The starting design is an antibody Fv that sits across a helix and the adjoining loop of its target, a YgjP-like metallopeptidase domain-containing protein from Oscillospiraceae, possibly represented by just one domain. All structures and binding changes described here are predictions of a computational model, not experimental observations.

Target sequence: MLDFLEEHLPERLRPLLEKARELLPELTRKYAELMGVEYGSVKITSAQKRFGSCSGKNNICYSYILMQYPIEAIEYVVVHELAHTVHHDHSRDFYNLIAEYMPDYKQREKLLKK

Starting design: VH: QVQLQESGPGLVAPSQSLSITCTVSGFSLDDASFNWVRQPPGKGLEWLGMIHYYGETYYNSALKSRLSISKDNSKSQVFLKMNSLHTDDTARYYCARGKNGRIKYWGQGTTLTVSS VL: DIVLTQSPASLSASVGETVTITCRASGNFGNARAWYQQKQGKSPQLLVYSANKLGDGVPSRFSGSGSGTQYSLKINSLQPEDFGSYYCQHRLGIPRTFGGGTKLEIK

Computed backbone of the complex, before any changes:
């Protein structure tokens, strides 16, 4: 039995789901190792209004629509959600943490708005 | 079972270069990062740098100009090179495996003495 | 430049006592904190990671706590095998800084 997302995703979008399931777990692993943080699970969702989330137990979700964006923007979302394992807000401390690993994060964030 | 063993020259003269090899078994070099940490006699731990499993390297900023970390996946070895040695570089040098920011597996360390 | 100030530098205590070692950091690190034990002549061993999680095989008499810029390692009911040196570490950022260490001696 196919999982729910594969079963209900329009055919034209299946390559995005496949790419997301291949790329995002590995990028999360890469940046978690670099940043020295730990996370629980990584799941791919169909969310349309947000690219990623991090629960209070550090379980991370990403929307497959993220795969429509440049790699620089994708990497920013990964680092953003990993930073939530340390800071569960969008404070100055949160963005300072991101900036340590990704000084150009503001430019990358703008790529997501287009 | 993951095992790490450091080997190096033991004694080196000042101004010369150091090469220490960390031989890894029970684990692929592509599955974790590797850290180098040193400890001068009677003193604390000093982090020297790391090689990420993707091959990128990161160094202690105070020592960056003198350090080089590399690896050879086919030999299961990680290397530390340090140039322009000083007597202050006398220490026990450890290779350690990191995963998700924690350093769980440490080698026994190898002692380097820098002396005329 | 993250600085870890570890205190005390040395500590003497008797078997059965409870001791606390403190680490103060120059910035807020969340759960990216760790503690290591190093017995004389041995390699360091991971005790606590992610603020309060125990490493494999670490007795429950060890515990980590704290928030913000200050965190502590507590050792309840000290045993003879607990003497040695203890180091805090910040795992967040580069470099991955260690504290200066605490030498725990048993009276």
């Amino acid at each position: 039995m196919l999982d729910f997302l594969e079963e209900h995703l329009p055919e034209r979008l299946r390559p995005l789901l496949e790419k997301a399931r291949e790329l995002l777990p590995e990028l999360t692993r890469k940046y978690a190792e670099l940043m020295g943080v730990e996370y629980g699970s990584v799941k791919i969702t169909s969310a349309q209004k947000r690219f990623g989330s991090c629960s209070g137990k550090n379980n991370i979700c990403y929307s497959y629509i993220l795969m429509q964006y440049p790699i620089e923007a994708i990497e920013y979302v990964v680092v953003h959600e990993l930073a939530h394992t340390v800071h569960h807000d969008h404070s100055r401390d949160f963005y300072n943490l991101i900036a340590e690993y990704m000084p150009d994060y503001k430019q990358r964030e703008k790529l997501l708005k287009k | 079972q993951v095992q790490l063993q450091e080997s190096g020259p033991g004694l080196v003269a000042p101004s010369q270069s150091l090469s220490i090899t960390c031989t890894v078994s029970g684990f692929s070099l592509d599955d974790a990062s590797f850290n180098w940490v040193r400890q001068p006699p009677g003193k604390g731990l000093e982090w020297l740098g790391m090689i990420h499993y993707y091959g990128e390297t990161y160094y202690n900023s105070a020592l960056k100009s003198r350090l080089s970390i590399s690896k050879d996946n086919s030999k299961s070895q990680v290397f530390l090179k340090m140039n322009s040695l000083h007597t202050d570089d006398t220490a026990r040098y450890y290779c350690a495996r990191g995963k998700n920011g924690r350093i769980k597996y440490w080698g026994q360390g190898t002692t380097l003495t820098v002396s005329s | 430049d993250i600085v870890l100030t570890q205190s005390p530098a040395s500590l003497s205590a008797s078997v059965g006592e409870t001791v606390t070692i403190t680490c103060r950091a120059s910035g807020n690190f969340g759960n990216a904190r760790a503690w290591y034990q190093q017995k004389q002549g041995k390699s360091p061993q991971l005790l606590v990671y992610s603020a309060n999680k125990l490493g494999d095989g670490v007795p429950s008499r060890f515990s980590g706590s704290g928030s913000g810029t200050q965190y502590s390692l507590k050792i309840n009911s000290l045993q003879p095998e607990d003497f040695g040196s203890y180091y805090c570490q910040h795992r967040l950022g580069i470099p991955r800084t260690f504290g200066g260490g605490t030498k725990l001696e048993i009276k």

Residues are numbered sequentially along each chain, not by an antibody scheme. Heavy-chain CDR-H1 and CDR-H2 lie against the target helix carrying E26, R29, K30, E33 and L34, while CDR-H3 and light-chain CDR-L2 meet target E38 in the following loop. CDR-L3 reaches the end of that helix and also target V86, L97 and Y101. Each mutant is compared with the parent sequence, the best design up to that point.

Heavy-chain Y53→R, in CDR-H2, is predicted to destabilize the complex greatly. The tyrosine lies against target R29, K30 and E33 and hydrogen bonds to E26 and the backbone of K30. The mutant cannot be placed reliably, but trading a flat ring for a positive charge beside two basic residues is a plausible cause.

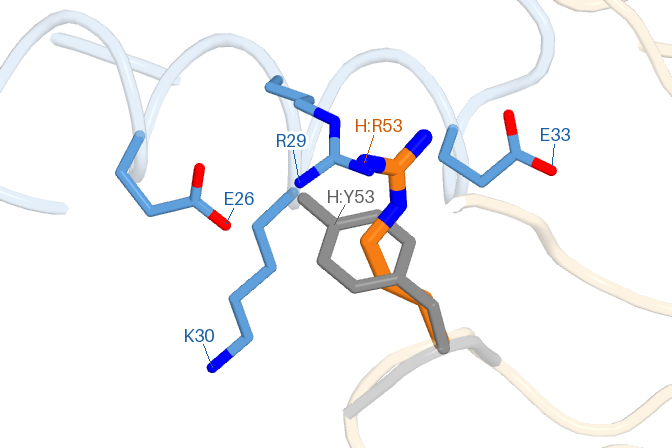
Heavy-chain Y53→R overlaid on the parent's pose, with the old side chain gray, the new one orange and target E26, R29, K30 and E33 blue. Only one of the repeated predictions is pictured each time, with dashes for its possible hydrogen bonds; only those that persist from model to model count as bonds in the text.

The calculation disfavors heavy-chain Y53→Q combined with Y54→D. Like its neighbor, Y54 hydrogen bonds to target E26, and it rests against E26 and K30. Both rings go and an acid arrives near E26, but the mutant's pose is uncertain and neither swap can be blamed alone.

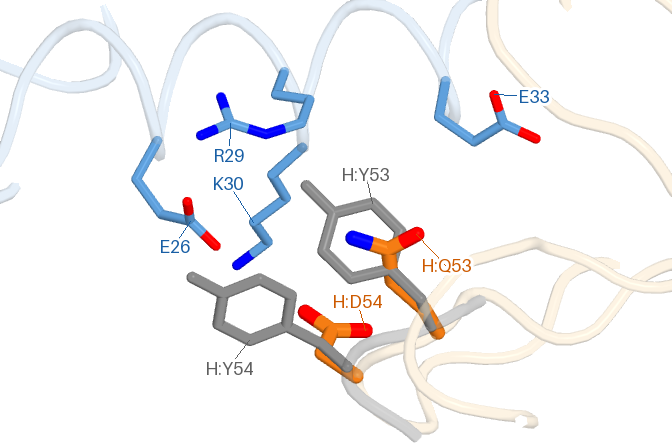
Heavy-chain Y53→Q and Y54→D with target E26, R29, K30 and E33.

Heavy-chain G98→D, in CDR-H3, is also predicted to destabilize the complex. The glycine only grazes target E33. No dependable pose emerges for the aspartate, which may crowd the loop or repel that glutamate.

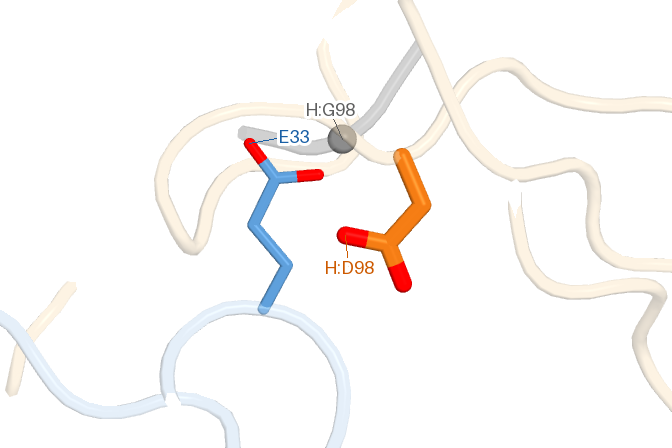
Heavy-chain G98→D with target E33.

Pairing heavy-chain Y53→Q with E56→D is strongly disfavored by the calculation. E56, also in CDR-H2, makes only glancing contact with target K30, so the loss of the tyrosine is the likelier cause. The swaps are not separated, however, and the binding mode is unresolved.

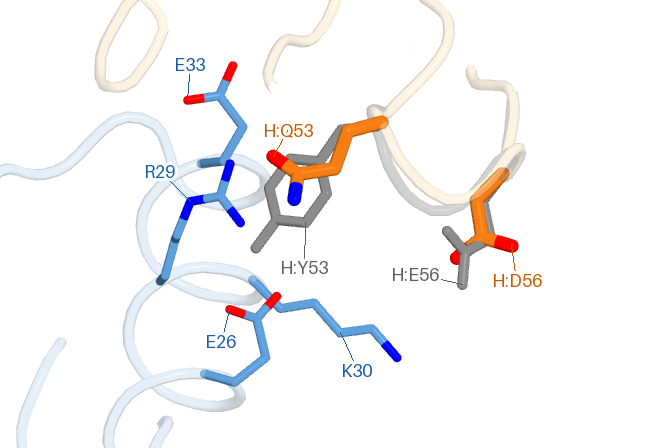
Heavy-chain Y53→Q and E56→D overlaid on the parent's pose, with target E26, R29, K30 and E33.

For heavy-chain Y53→S, a large destabilization is predicted. The model finds no trustworthy placement. Serine retains a hydroxyl but is presumably too short to reach target E26 or cover R29, K30 and E33.

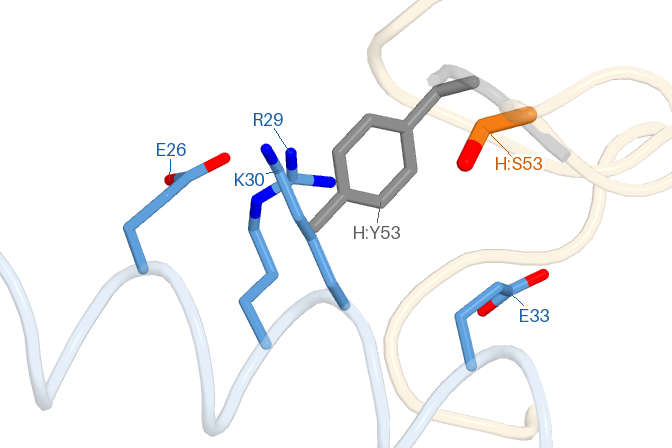
Heavy-chain Y53→S with target E26, R29, K30 and E33.

The calculation strongly disfavors heavy-chain Y53→H, again without settling on a pose. Histidine is aromatic and can hydrogen bond, so the result suggests that the size and reach of tyrosine matter too.

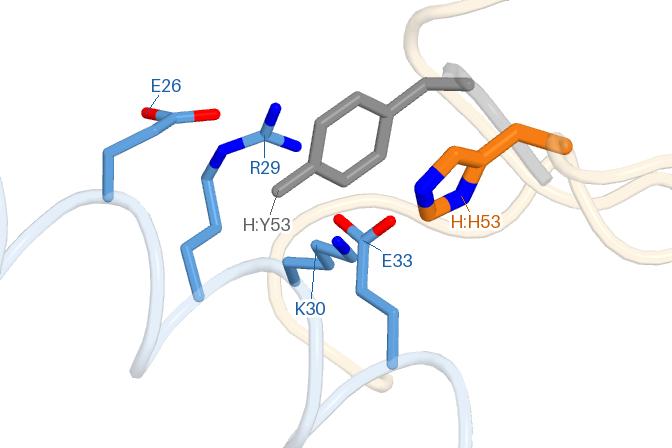
Heavy-chain Y53→H with target E26, R29, K30 and E33.

In CDR-L2, light-chain S50→F is predicted to destabilize the complex. The serine hydrogen bonds to target E38. Phenylalanine cannot do so and would put a bulky nonpolar ring beside the carboxylate, although its actual position is uncertain.

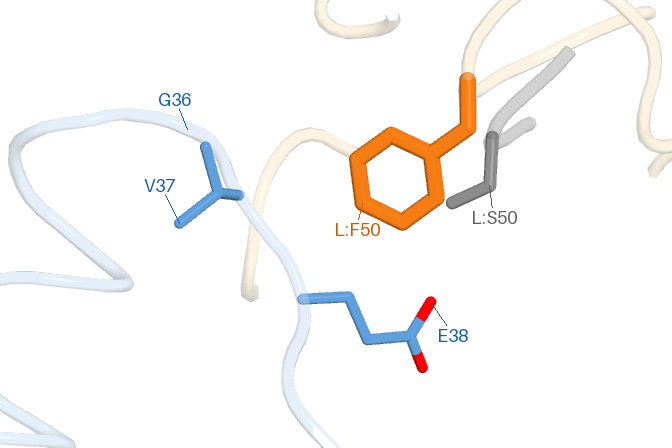
Light-chain S50→F with target G36, V37 and E38.

The double mutant of heavy-chain Y58→L and light-chain I94→H is disfavored by the calculation. Y58 in CDR-H2 rests on target L34, whereas I94 in CDR-L3 only brushes target E100. Leucine may cover L34 less well, but without a reliable pose or single mutants this remains conjecture.

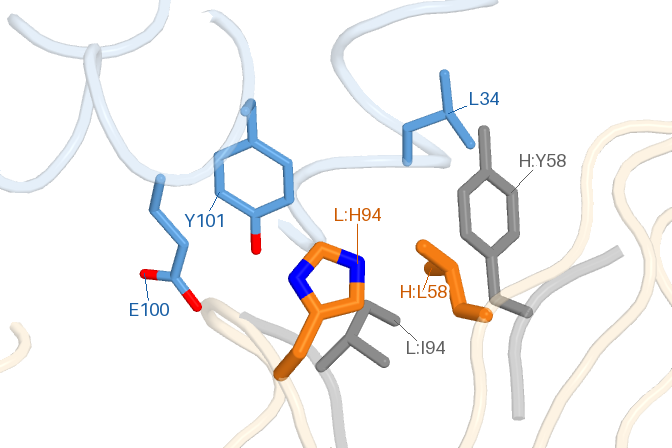
Heavy-chain Y58→L and light-chain I94→H with target L34, E100 and Y101.

Heavy-chain Y53→E is predicted to destabilize the complex severely, and its placement is unresolved. A glutamate could in principle pair with target R29 or K30, but it lacks the ring and would be flanked by the acidic E26 and E33.

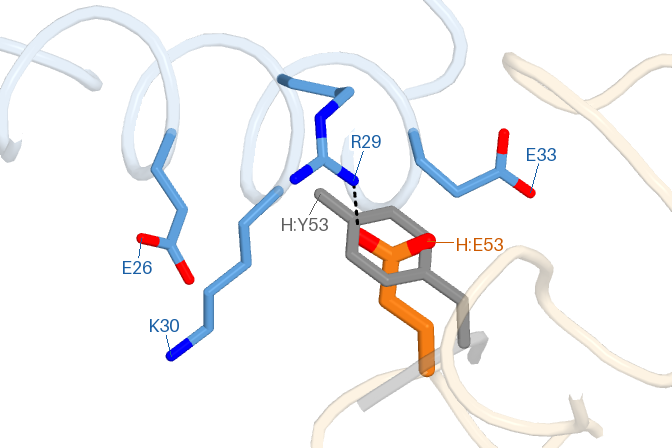
Heavy-chain Y53→E with target E26, R29, K30 and E33.

With heavy-chain Y53→I, the calculation strongly disfavors the mutant and offers no credible pose. Branched, nonpolar isoleucine has neither the flat face nor the hydroxyl of tyrosine, so hydrophobicity alone appears insufficient.

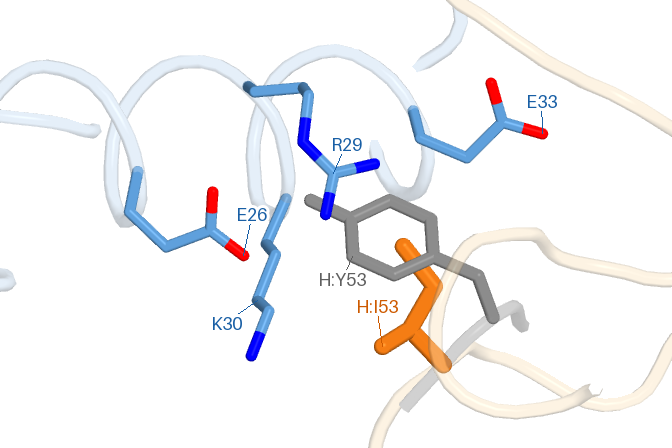
Heavy-chain Y53→I with target E26, R29, K30 and E33.

Heavy-chain Y53→D is likewise predicted to destabilize the complex greatly. Its contacts cannot be assigned, but aspartate shares the charge of glutamate and offers even less surface to the target helix.

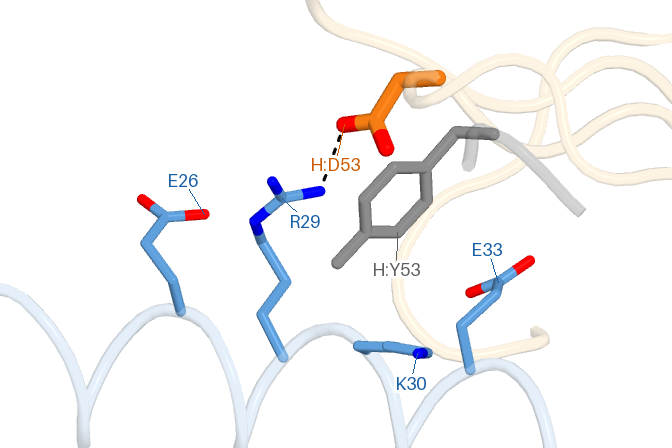
Heavy-chain Y53→D with target E26, R29, K30 and E33.

Heavy-chain D30→T, in CDR-H1, is predicted to stabilize the complex, and the mutant becomes the parent sequence. The backbone of D30 hydrogen bonds to target R29, whereas threonine hardly meets that residue. The contacts therefore do not explain the gain.

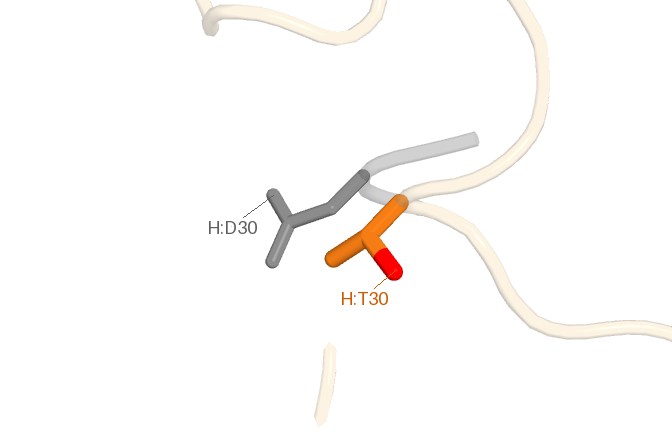
Heavy-chain D30→T, with no target residue close enough to be drawn.

The calculation favors light-chain R91→Y, in CDR-L3, and this swap is also carried forward. The arginine's salt bridge to target E38 gives way to a ring resting on target G36, where the absence of a side chain leaves the backbone accessible. Heavy-chain N100 gains a hydrogen bond to E38, and light-chain G93 forms a main-chain hydrogen bond with target M35. A closer fit along this stretch may outweigh the lost charge pair.

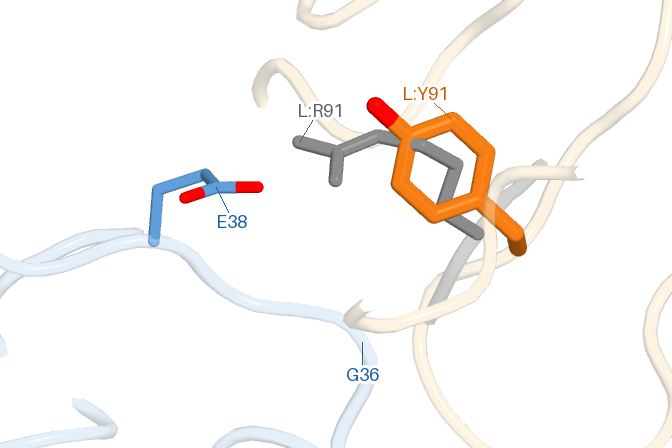
Light-chain R91→Y with target G36 and E38.

Heavy-chain Y54→F is predicted to destabilize the complex. The ring still lies against target E26 and K30, but the hydrogen bond to E26 is gone, as is one from heavy-chain N100 to the backbone of target E33. Since the swap removes only a hydroxyl, that group appears to help anchor the binder.

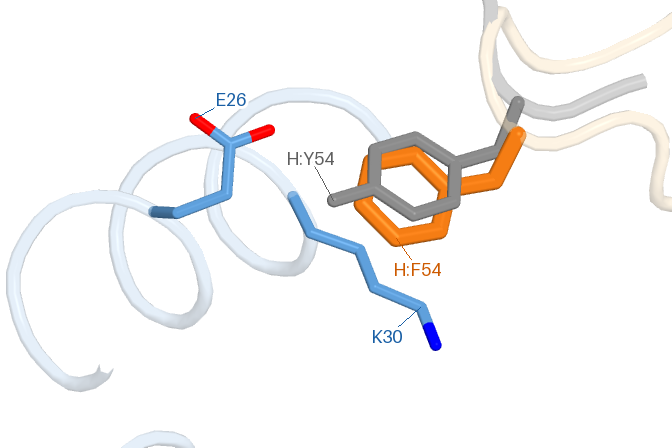
Heavy-chain Y54→F with target E26 and K30.

Heavy-chain T57→A together with light-chain Y91→K is favored by the calculation, and both enter the parent sequence. Neither residue at position 57, in CDR-H2, makes lasting contact with the target. The lysine hydrogen bonds to the backbone of target G36 and restores the salt bridge to E38, while heavy-chain N100 exchanges its packing on E38 for contact with target A32. Lysine may thus combine what tyrosine and arginine offer separately, though an indirect contribution from alanine cannot be excluded.

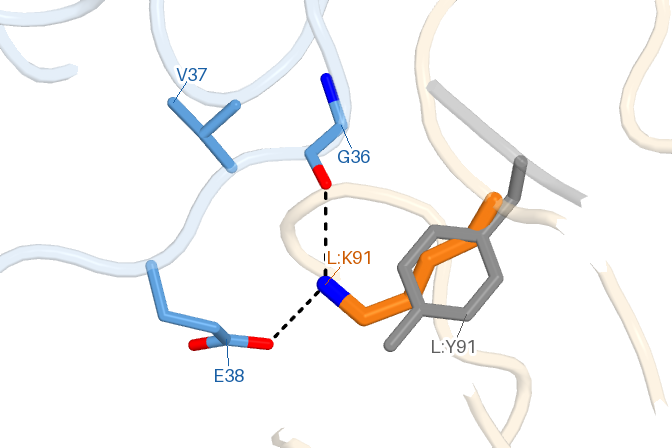
Light-chain Y91→K with target G36, V37 and E38.

On this parent sequence, heavy-chain Y53→R is predicted to destabilize the complex greatly. The arginine forms a salt bridge with target E26 but comes close to the like charge of R29, and the tyrosine's packing disappears. Heavy-chain D31 also loses its backbone hydrogen bond to R29, and Y54 its packing on E26. The new charge pair seems a poor substitute for a ring that supports its neighbors.

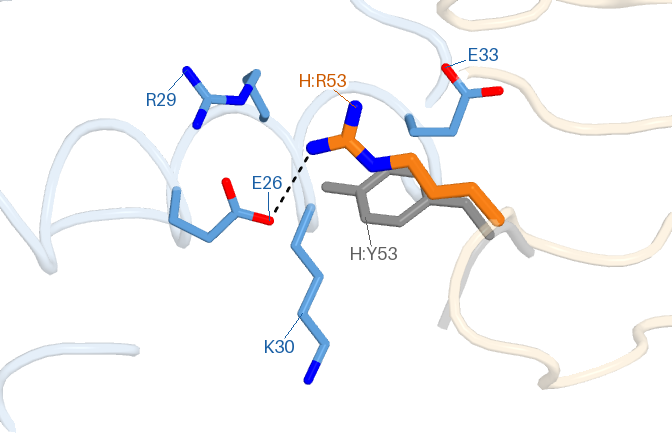
Heavy-chain Y53→R with target E26, R29, K30 and E33.

The best design overall carries heavy-chain D30→T and T57→A and light-chain R91→K. It is predicted to form a far more stable complex than the starting design, with moderate confidence in the modelled interface.

Final design: VH: QVQLQESGPGLVAPSQSLSITCTVSGFSLTDASFNWVRQPPGKGLEWLGMIHYYGEAYYNSALKSRLSISKDNSKSQVFLKMNSLHTDDTARYYCARGKNGRIKYWGQGTTLTVSS VL: DIVLTQSPASLSASVGETVTITCRASGNFGNARAWYQQKQGKSPQLLVYSANKLGDGVPSRFSGSGSGTQYSLKINSLQPEDFGSYYCQHKLGIPRTFGGGTKLEIK

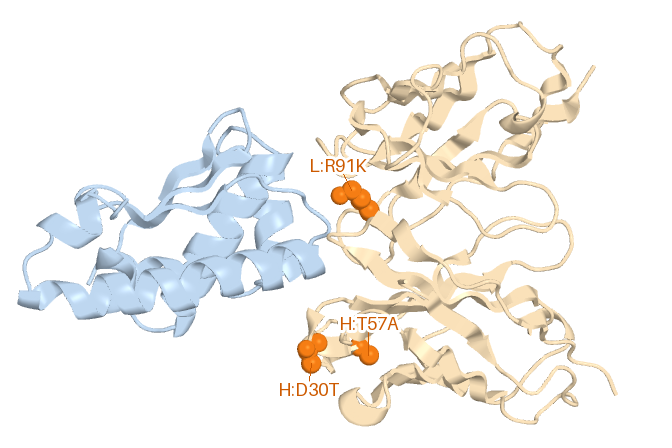
The whole final complex, with the target pale blue, the binder pale orange and the side chains that differ from the start as orange spheres.

Against this target, the predictions favor tyrosines at heavy-chain 53 and 54, whose rings cover the helix around target K30 and whose hydroxyls can bond to E26. Every replacement tried at 53, whether charged, polar or aliphatic, is disfavored, and even phenylalanine falls short at 54. Around them, heavy-chain S33, H52 and Y58 engage target E33 and L34, while light-chain L92 supplies a nonpolar contact with target V86 and L97. Of these four, only Y58 is varied, and only in a pair.

At the helix end and loop, the predictions favor contact with the exposed target backbone from E33 to G36, made by heavy-chain N100 and light-chain K91, G93 and R96, along with positive partners for target E38 at heavy-chain 102 and light-chain 91. Both residues that outperform arginine at 91 reach G36, with lysine preferred in the company of heavy-chain A57. Threonine is favored over aspartate at heavy-chain 30, for reasons that remain unclear. The calculation argues against an acid at heavy-chain 98 beside target E33, a bulky nonpolar ring at light-chain 50 near target E38, and above all giving up the ring of heavy-chain Y53.